# A nanobody against methylglyoxal synthase

The surface that this nanobody covers on bacterial methylglyoxal synthase is built from the ends of two helices, the loops that follow them and the beginnings of two strands, with both ends of the target chain at its margin. It offers a partner exposed backbone for hydrogen bonding, a lysine with a long stem and a charged tip, and modest patches of nonpolar surface.

Target sequence: MNIALVAHDNLKHDIIEWALFNKGTLQKHVIYATGTTGRLLQEKGFGVHCLKSGPLGGDQQIGAMIAEGKLDILFFFVDPMAQQPHEPDITALRRICDTYRIPIATNRQTADFIISSPLFEGYIHELPDWSKYQNRKL

Starting nanobody: DVQLQESGGGLVQAGGSLRLSCAASGSLSSLENVGWWRQAPGKEREFVARILKDGSTLLADSVKGRFTISIDSAENTLALQMNRLKPEDTAVYYCFAWNRREYWGQGTQVTVSS

The two are predicted to dock like this:
């Protein structure tokens, strides 16, 4: 599976701790992470593909992967109290996840349910059929 | 179903080079995720290198610039070229593939003497 890890600044250490705790399971998959999160995971010996930071387009890279059918699961640890312009945009990413039926976890508890589920191993992402929308007359 | 067989391990002096190979029963170039992992005595198995279906590669920071991963499509083998080897590179090296589940080889011992 292709899995992305994103966190708001105040949750960065939380997602890194969570990822390291689940390293045995996560490292079997292709892991993408944005900005400092990716670099910190690499320093801890985690096999991670580093995307750009949020300000440099990391969110757009993830969004493009979702739209192209190249992402299977998104772990995005959201700080509900942080409203900084440079923080990754959960609204846009959540919408594209819903459009393409990507499982998303926005907190550690939900992430724990997803990764411990019997459905996690061997998960096959089924792309939705939007042909009616794509073929609508403009 | 993928069967993996490593070869090319051995004893080498620090600063030397070694080339590992992994033969697979299925087409390696069709898989999303193939790579190399290693396990030193008393340590957890750690990521070394990965090659994706689009040909892009990822190496662990500890081996970046020294190791190269490649697929030989004609021989259907995954290779790890290891240069400027250090005693810290001493480990059992495992070939890895993902195809709906994990597949591992039996491992090959690499020992780097000072």
């Amino acid at each position: 599976m292709n899995i992305a890890l994103v966190a708001h600044d105040n949750l960065k250490h939380d997602i890194i701790e969570w990822a390291l705790f689940n390293k045995g399971t996560l490292q079997k998959h292709v892991i993408y992470a944005t900005g400092t999160t990716g670099r910190l995971l690499q320093e801890k010996g985690f096999g991670v593909h580093c995307l750009k930071s949020g300000p440099l387009g990391g969110d757009q890279q993830i969004g493009a992967m979702i739209a192209e059918g190249k992402l299977d699961i998104l772990f995005f640890f959201v700080d509900p109290m942080a409203q900084q312009p440079h923080e990754p945009d959960i609204t846009a990413l959540r919408r594209i996840c819903d459009t393409y039926r990507i499982p998303i976890a926005t907190n550690r508890q939900t992430a724990d349910f997803i990764i411990s589920s019997p459905l996690f191993e061997g998960y096959i992402h089924e792309l939705p059929d939007w042909s009616k929308y794509q073929n609508r007359k403009l | 179903d993928v069967q993996l067989q490593e070869s090319g391990g051995g004893l080498v002096q620090a600063g030397g080079s070694l080339r590992l190979s992994c033969a697979a029963s299925g087409s390696l170039s069709s898989l999303e995720n193939v790579g190399w992992w290693r396990q030193a005595p008393g340590k957890e198995r750690e990521f070394v290198a990965r090659i994706l279906k689009d040909g892009s590669t990822l190496l662990a920071d500890s081996v970046k610039g020294r190791f190269t991963i490649s697929i030989d499509s004609a021989e259907n083998t995954l290779a790890l070229q290891m240069n400027r080897l250090k005693p810290e590179d001493t480990a059992v090296y495992y070939c890895f593939a993902w195809n709906r589940r994990e597949y591992w080889g039996q491992g090959t011992q690499v020992t780097v003497s000072s």

Residues are numbered sequentially along each chain, not by an antibody convention. None of these binders was made or tested, and all structures and outcomes are computed predictions.

In the starting model, the binder uses its three variable loops (CDR1, CDR2 and CDR3) along with framework residues: Trp37 lies against target Gln27, Phe47 against target Gly47 and Asp61 against target Gln42. Each new design is made from the best design so far and compared with it.

## Leucine 52 to serine

Binder Leu52, in CDR2, rests against target Val30. With serine in its place the design ranks higher, and the change is kept. Ser52 only grazes target Val30 and His49, while binder Glu32 gains a hydrogen bond to the backbone of target Met1. The smaller side chain may let CDR1 settle closer to the target.

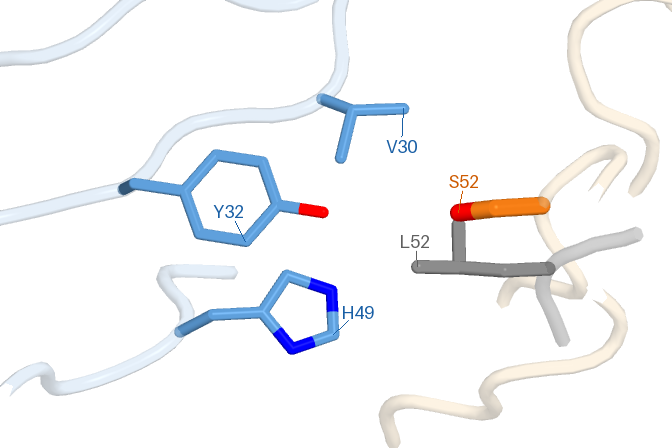
Leucine 52 to serine, with the old side chain in gray, the new one in orange and target Val30, Tyr32 and His49 in blue. These views use one predicted model apiece and draw its polar contacts as dashes; only those that persist from model to model count as bonds in the text.

## Glutamate 32 to aspartate

In CDR1, binder Glu32, now hydrogen-bonded to the backbone of target Met1, is shortened to aspartate. The change is predicted to strengthen binding and is carried forward with Ser52. Asp32 makes the same bond, so contacts alone do not explain the gain; a shorter side chain may lose less freedom when held in place.

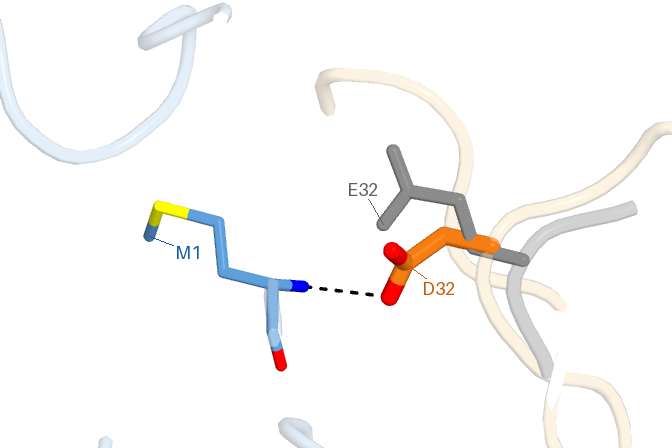
Glutamate 32 to aspartate, beside target Met1.

## Asparagine 33 to histidine

Binder Asn33 hydrogen-bonds to the backbone of target Lys28 and lies against Val30. With histidine here, the design ranks far lower and is set aside. His33 preserves these contacts and adds one with target His29, but binder Trp37 loses the contact it has by now with target Lys28. Among its present neighbours, the larger ring may shift how the binder sits.

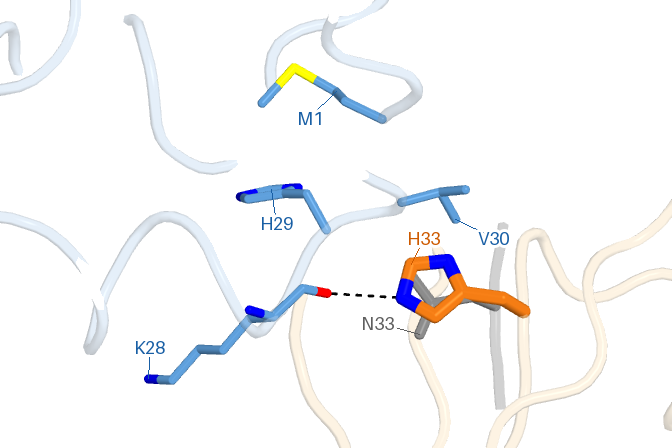
Asparagine 33 to histidine, with target Met1, Lys28, His29 and Val30.

## Arginine 50 to glutamine and glutamate 102 to asparagine

Binder Arg50 hydrogen-bonds to the backbone of target Gln27 and His29, while Glu102, in CDR3, lies along target Lys28 and forms a salt bridge with it. Changing them to glutamine and asparagine, respectively, is predicted to weaken binding greatly. No reliable bound arrangement emerges. Both replacements give up length and charge, and either could be responsible.

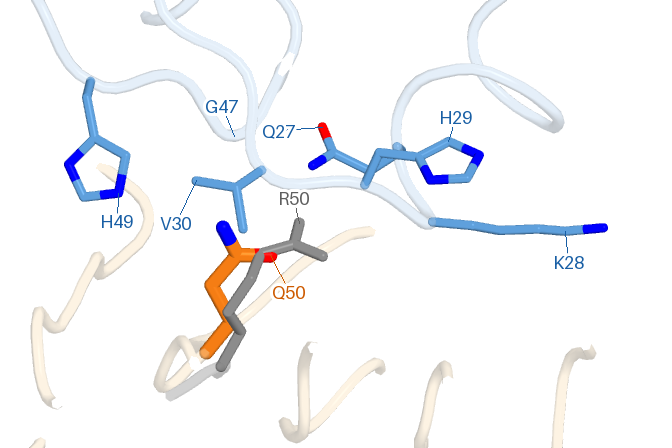
Arginine 50 to glutamine, near target Gln27, Lys28, His29 and Val30.

## Phenylalanine 96 to tyrosine and glutamate 102 to histidine

Binder Phe96 and Glu102 both touch target Lys28, the glutamate also pairing with its charge. A design with Tyr96 and His102 ranks far worse, and its position on the target is uncertain. Loss of the salt bridge is a plausible cause, though the effect of the tyrosine's added hydroxyl cannot be separated from it.

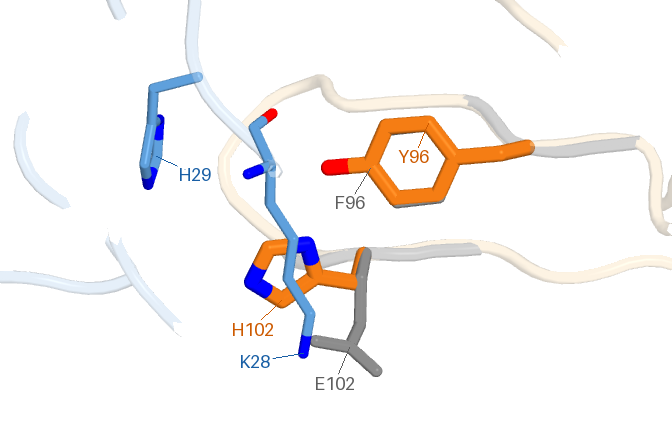
Phenylalanine 96 to tyrosine and glutamate 102 to histidine, overlaid on the earlier design's pose beside target Lys28 and His29.

## Aspartate 32 to tyrosine and threonine 57 to alanine

Tyrosine replaces binder Asp32, which bonds to the backbone of target Met1, and alanine replaces Thr57, which brushes target His49. The result is expected to be a much weaker binder. It cannot be placed with confidence. The bulky ring may fit poorly by the target's first residue, or the threonine may help to shape CDR2.

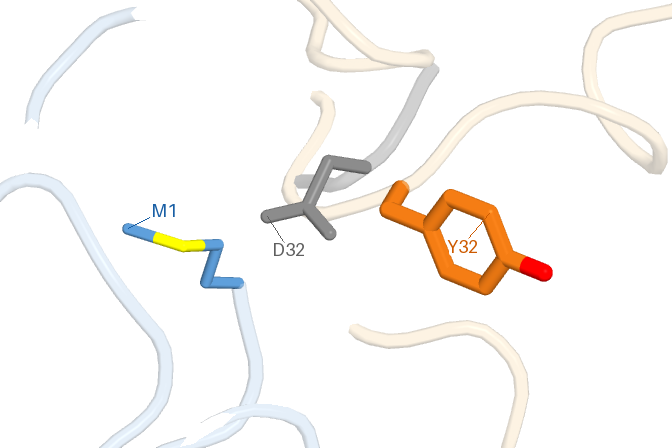
Aspartate 32 to tyrosine, beside target Met1.

## Arginine 50 to phenylalanine

Binder Arg50, hydrogen-bonded to the backbone of target Gln27 and His29, becomes phenylalanine. This design ranks far lower than the best design so far. Phe50 leans on target Gly47 and cannot supply the arginine's bonds. Binder Asp32 and Asn33 also lose their bonds to the target backbone, and Trp37 parts from target Lys28, which suggests that in this setting the ring displaces the surrounding interface.

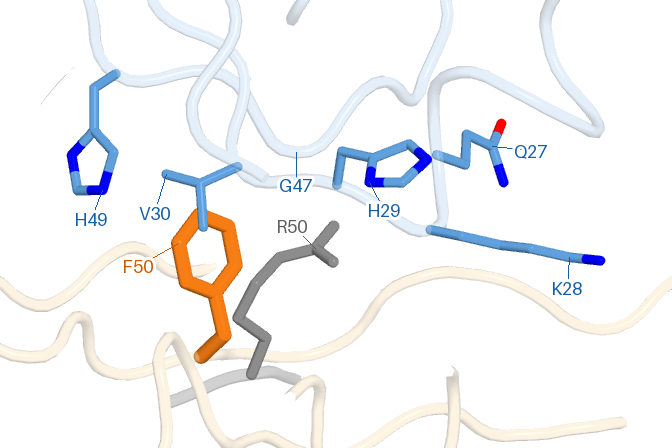
Arginine 50 to phenylalanine, with target Gln27, Lys28, His29 and Gly47.

## Aspartate 32 to valine and glutamate 102 to tryptophan

Two acidic binder residues become hydrophobic: Asp32, the partner of target Met1, turns to valine, and Glu102, the partner of target Lys28, to tryptophan. Predicted binding diminishes sharply, and the model settles on no dependable complex. Neither new side chain can stand in for a carboxylate, so either loss may contribute.

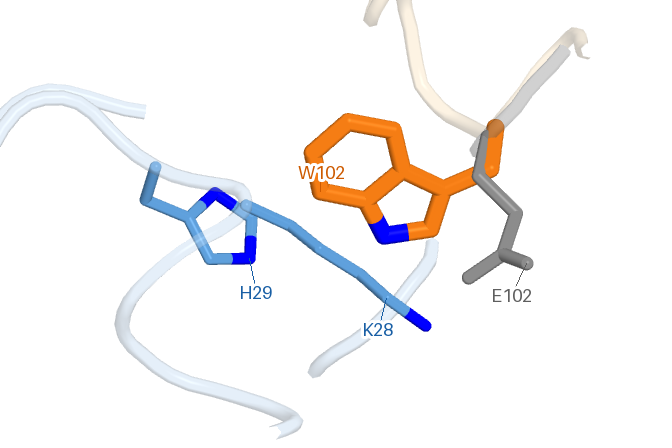
Glutamate 102 to tryptophan, overlaid on the earlier design's pose beside target Lys28 and His29.

## Aspartate 54 to glycine and glutamate 102 to isoleucine

Binder Asp54 has no lasting contact with the target, whereas Glu102 pairs with target Lys28. With glycine at 54 and isoleucine at 102, the design ranks far worse. Its bound geometry is unresolved. Isoleucine cannot balance the lysine's charge and glycine may loosen CDR2, but their shares in the outcome are unknown.

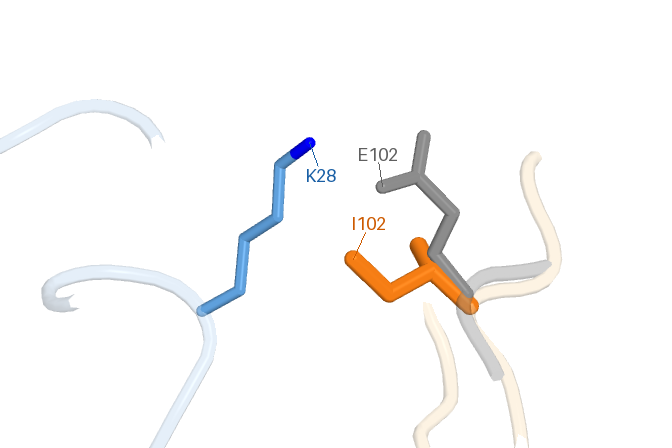
Glutamate 102 to isoleucine, overlaid on the earlier design's pose beside target Lys28.

## Asparagine 33 to aspartate

Binder Asn33, which touches target Val30 and bonds to the backbone of Lys28, is exchanged for the similarly shaped aspartate. The change is predicted to weaken binding severely, leaving no trustworthy pose. Asparagine can donate a hydrogen bond and charged aspartate cannot, so the likely difficulty is a carboxylate facing a backbone carbonyl oxygen.

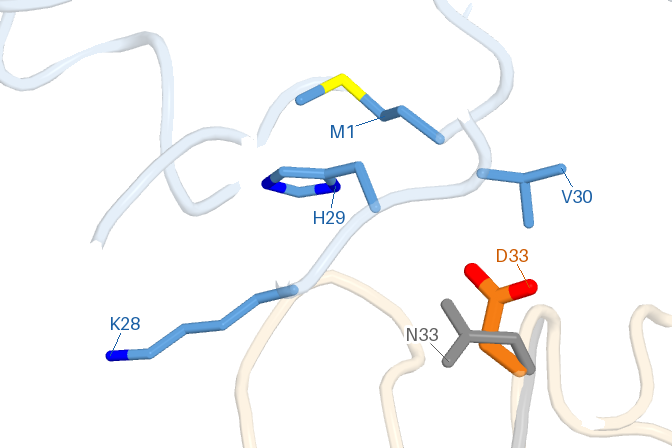
Asparagine 33 to aspartate, overlaid on the earlier design's pose with target Met1, Lys28, His29 and Val30.

## Arginine 50 to tyrosine

Tyrosine takes the place of binder Arg50, which reaches the backbone of target Gln27 and His29. The design ranks much lower. Tyr50 sits against target Val30 and bonds to the backbone of Ile31 instead, while binder Asp32 loses its bond to target Met1. The rigid ring seems to direct its hydroxyl farther along the target chain without making up for what is lost.

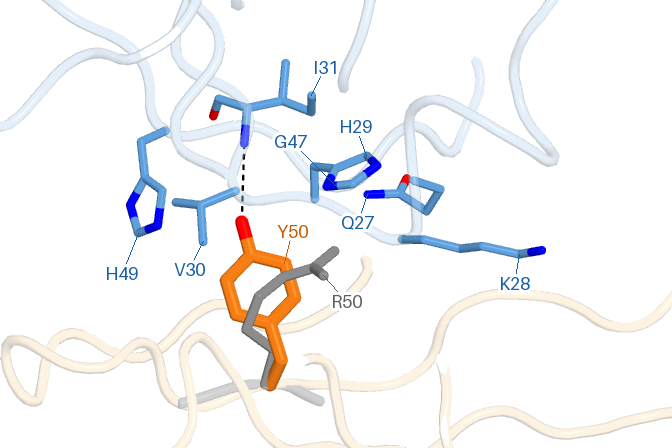
Arginine 50 to tyrosine, with target Gln27, His29, Val30 and Ile31.

## Aspartate 54 to serine

Binder Asp54, which makes no consistent contact with the target, is changed on its own to serine. A far weaker binder is expected, with no clear placement on the target. Direct contacts do not explain this; the aspartate may matter through its charge or the shape it gives CDR2.

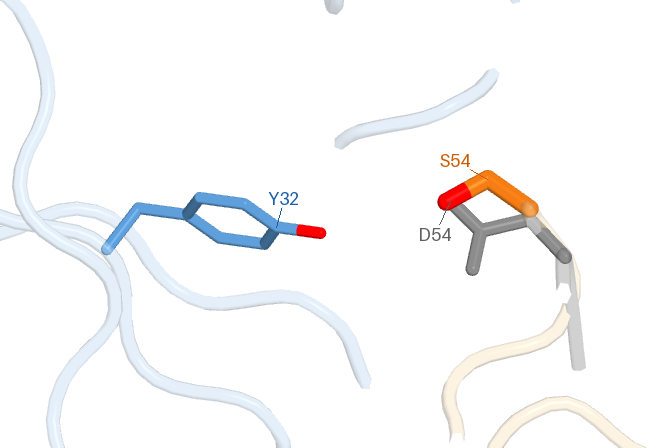
Aspartate 54 to serine, with target Tyr32.

## Serine 52 to alanine and tryptophan 98 to phenylalanine

Binder Ser52 lightly touches target Val30 and His49, and Trp98, in CDR3, covers target Lys28 and His29. Trimming them to alanine and phenylalanine gives a design that ranks far worse. No convincing complex is found. The smaller ring may cover too little surface, although the missing serine hydroxyl could also matter.

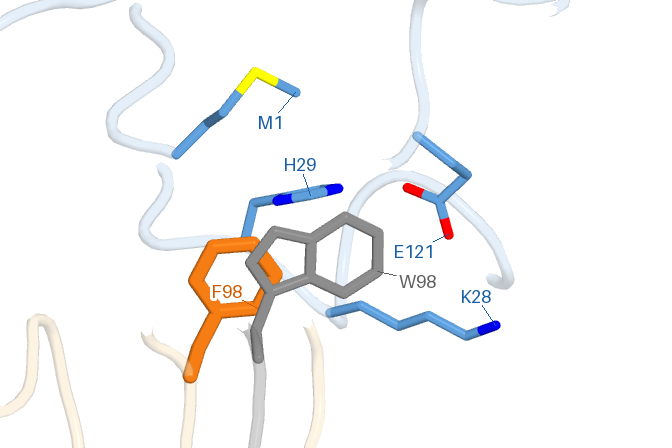
Tryptophan 98 to phenylalanine, with target Met1, Lys28, His29 and Glu121.

## Serine 52 to aspartate

Binder Ser52, in glancing contact with target Val30 and His49, becomes aspartate. This is predicted to diminish binding. Asp52 nevertheless presses against Val30 and hydrogen-bonds to His49. Since leucine also lies against Val30 and ranks below serine, extra bulk here may be unhelpful, and partly burying a charge could add to the cost.

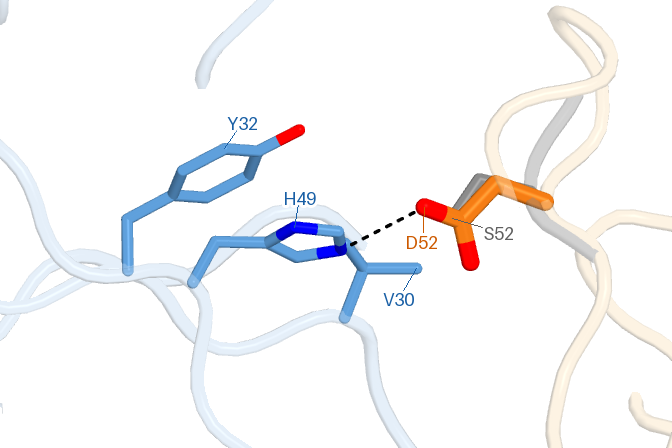
Serine 52 to aspartate, with target Val30, Tyr32 and His49.

## Glutamate 102 to histidine

Binder Glu102, the salt-bridge partner of target Lys28, is now changed to histidine alone. The design ranks far lower and has no well-defined bound position. Histidine is mostly neutral, so the lost charge pair is the likely reason, a reading consistent with every other design that replaces this glutamate.

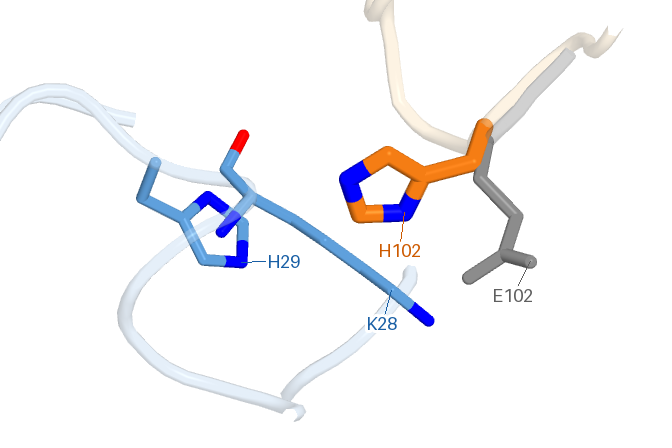
Glutamate 102 to histidine, overlaid on the earlier design's pose beside target Lys28 and His29.

## Serine 56 to aspartate

Binder Ser56, in CDR2, just reaches target His49. Aspartate here is predicted to weaken binding greatly. It forms a hydrogen bond with His49, but packing is lost elsewhere: binder Phe47 leaves target Gly47, Leu58 leaves target His49, and Trp98 leaves target Lys28. The new bond appears to come at the expense of the wider fit.

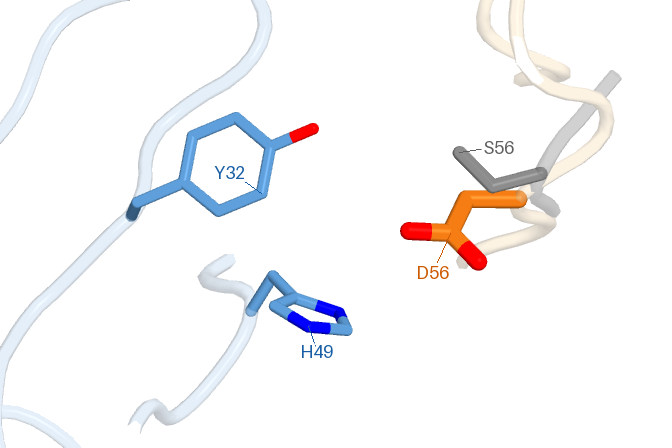
Serine 56 to aspartate, with target Tyr32 and His49.

## Leucine 58 to phenylalanine

Binder Leu58 lies across target Gly47, Val48 and His49. With phenylalanine there, the design ranks worse. The ring meets target Phe46 and Gly47, and binder Arg50 gains a bond to the backbone of that glycine. However, binder Phe47 and Trp98 lose touch with target Gly47 and Lys28, respectively, so leucine probably matches this stretch more closely.

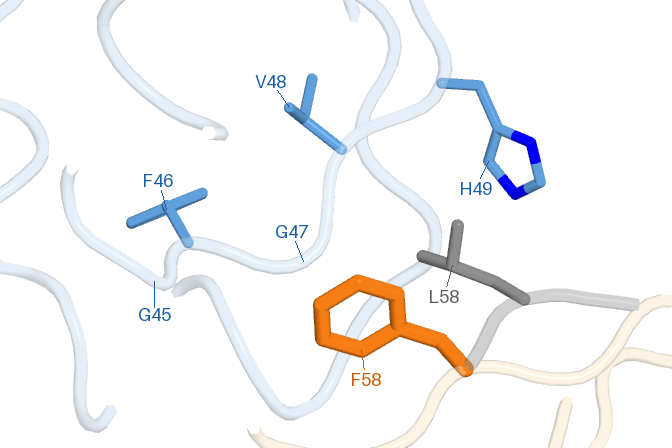
Leucine 58 to phenylalanine, with target Gly45, Phe46, Gly47, Val48 and His49.

## Asparagine 33 to histidine and arginine 50 to phenylalanine

Binder Asn33 bonds to the backbone of target Lys28 and touches Val30, while binder Arg50 bonds to the backbone on either side of that lysine. Histidine at 33 and phenylalanine at 50 are now introduced together. The pair is predicted to boost binding and is kept, although each change alone ranks far lower.

His33 retains the backbone bond and lies against target His29 and Val30. Phe50 now rests on target Lys28, whereas alone it meets Gly47. The two positions probably have to suit each other: histidine may fit only when the long arginine is gone, and may in turn hold the binder where the phenyl ring can reach the lysine.

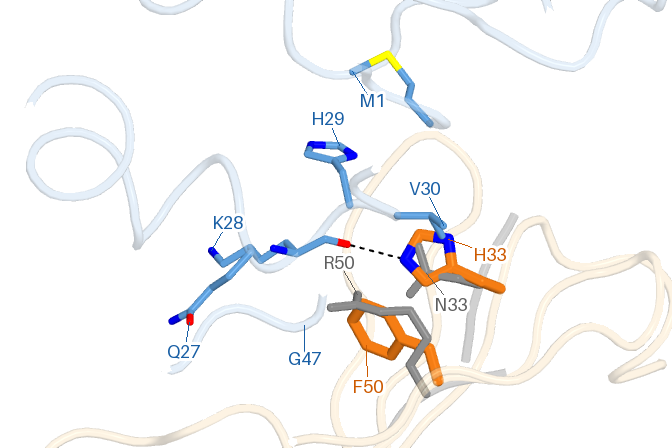
Asparagine 33 to histidine and arginine 50 to phenylalanine, with target Gln27, Lys28, His29, Val30 and Gly47.

## The resulting nanobody

The best design overall carries four changes: glutamate 32 to aspartate, asparagine 33 to histidine, arginine 50 to phenylalanine and leucine 52 to serine. It ranks far higher than the starting nanobody, and its interface is predicted with moderate confidence.

Final sequence: DVQLQESGGGLVQAGGSLRLSCAASGSLSSLDHVGWWRQAPGKEREFVAFISKDGSTLLADSVKGRFTISIDSAENTLALQMNRLKPEDTAVYYCFAWNRREYWGQGTQVTVSS

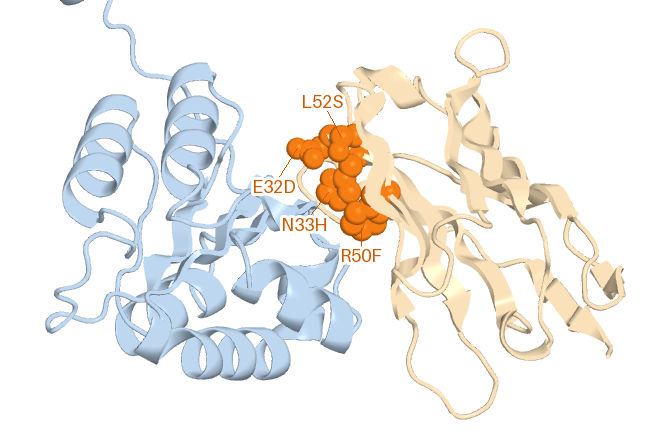
The whole final complex, with the target in pale blue, the binder in pale orange and the side chains that differ from the start as orange spheres.

## What this target wants from a binder

The predictions favor a binder that surrounds target Lys28. Binder Trp37, Phe50 and Phe96 supply aromatic surfaces, Glu102 pairs with the lysine's charge, and His33 hydrogen-bonds to its backbone. Around this centre, binder Trp98 covers target His29, Phe47 and Leu58 meet the stretch from target Gly47 to His49, and Arg100 touches target Ile124 while its backbone bonds to that of target Gly122.

The favored side chains are an acid at binder position 102, a hydrogen-bond donor at 33, a small serine at 52 and leucine rather than phenylalanine at 58. Positions 33 and 50 are best chosen together, with histidine and phenylalanine ranking above asparagine and arginine, and either mixture of those pairs far below. Aspartate is preferred at 32 and 54, though neither makes a steady contact in the final model.

The predictions disfavor removing the charge at 102 and placing aspartate at 33, 52 or 56. At the last two positions aspartate gains a hydrogen bond and the design still ranks lower, so a new contact is best judged by how the whole interface fits around it.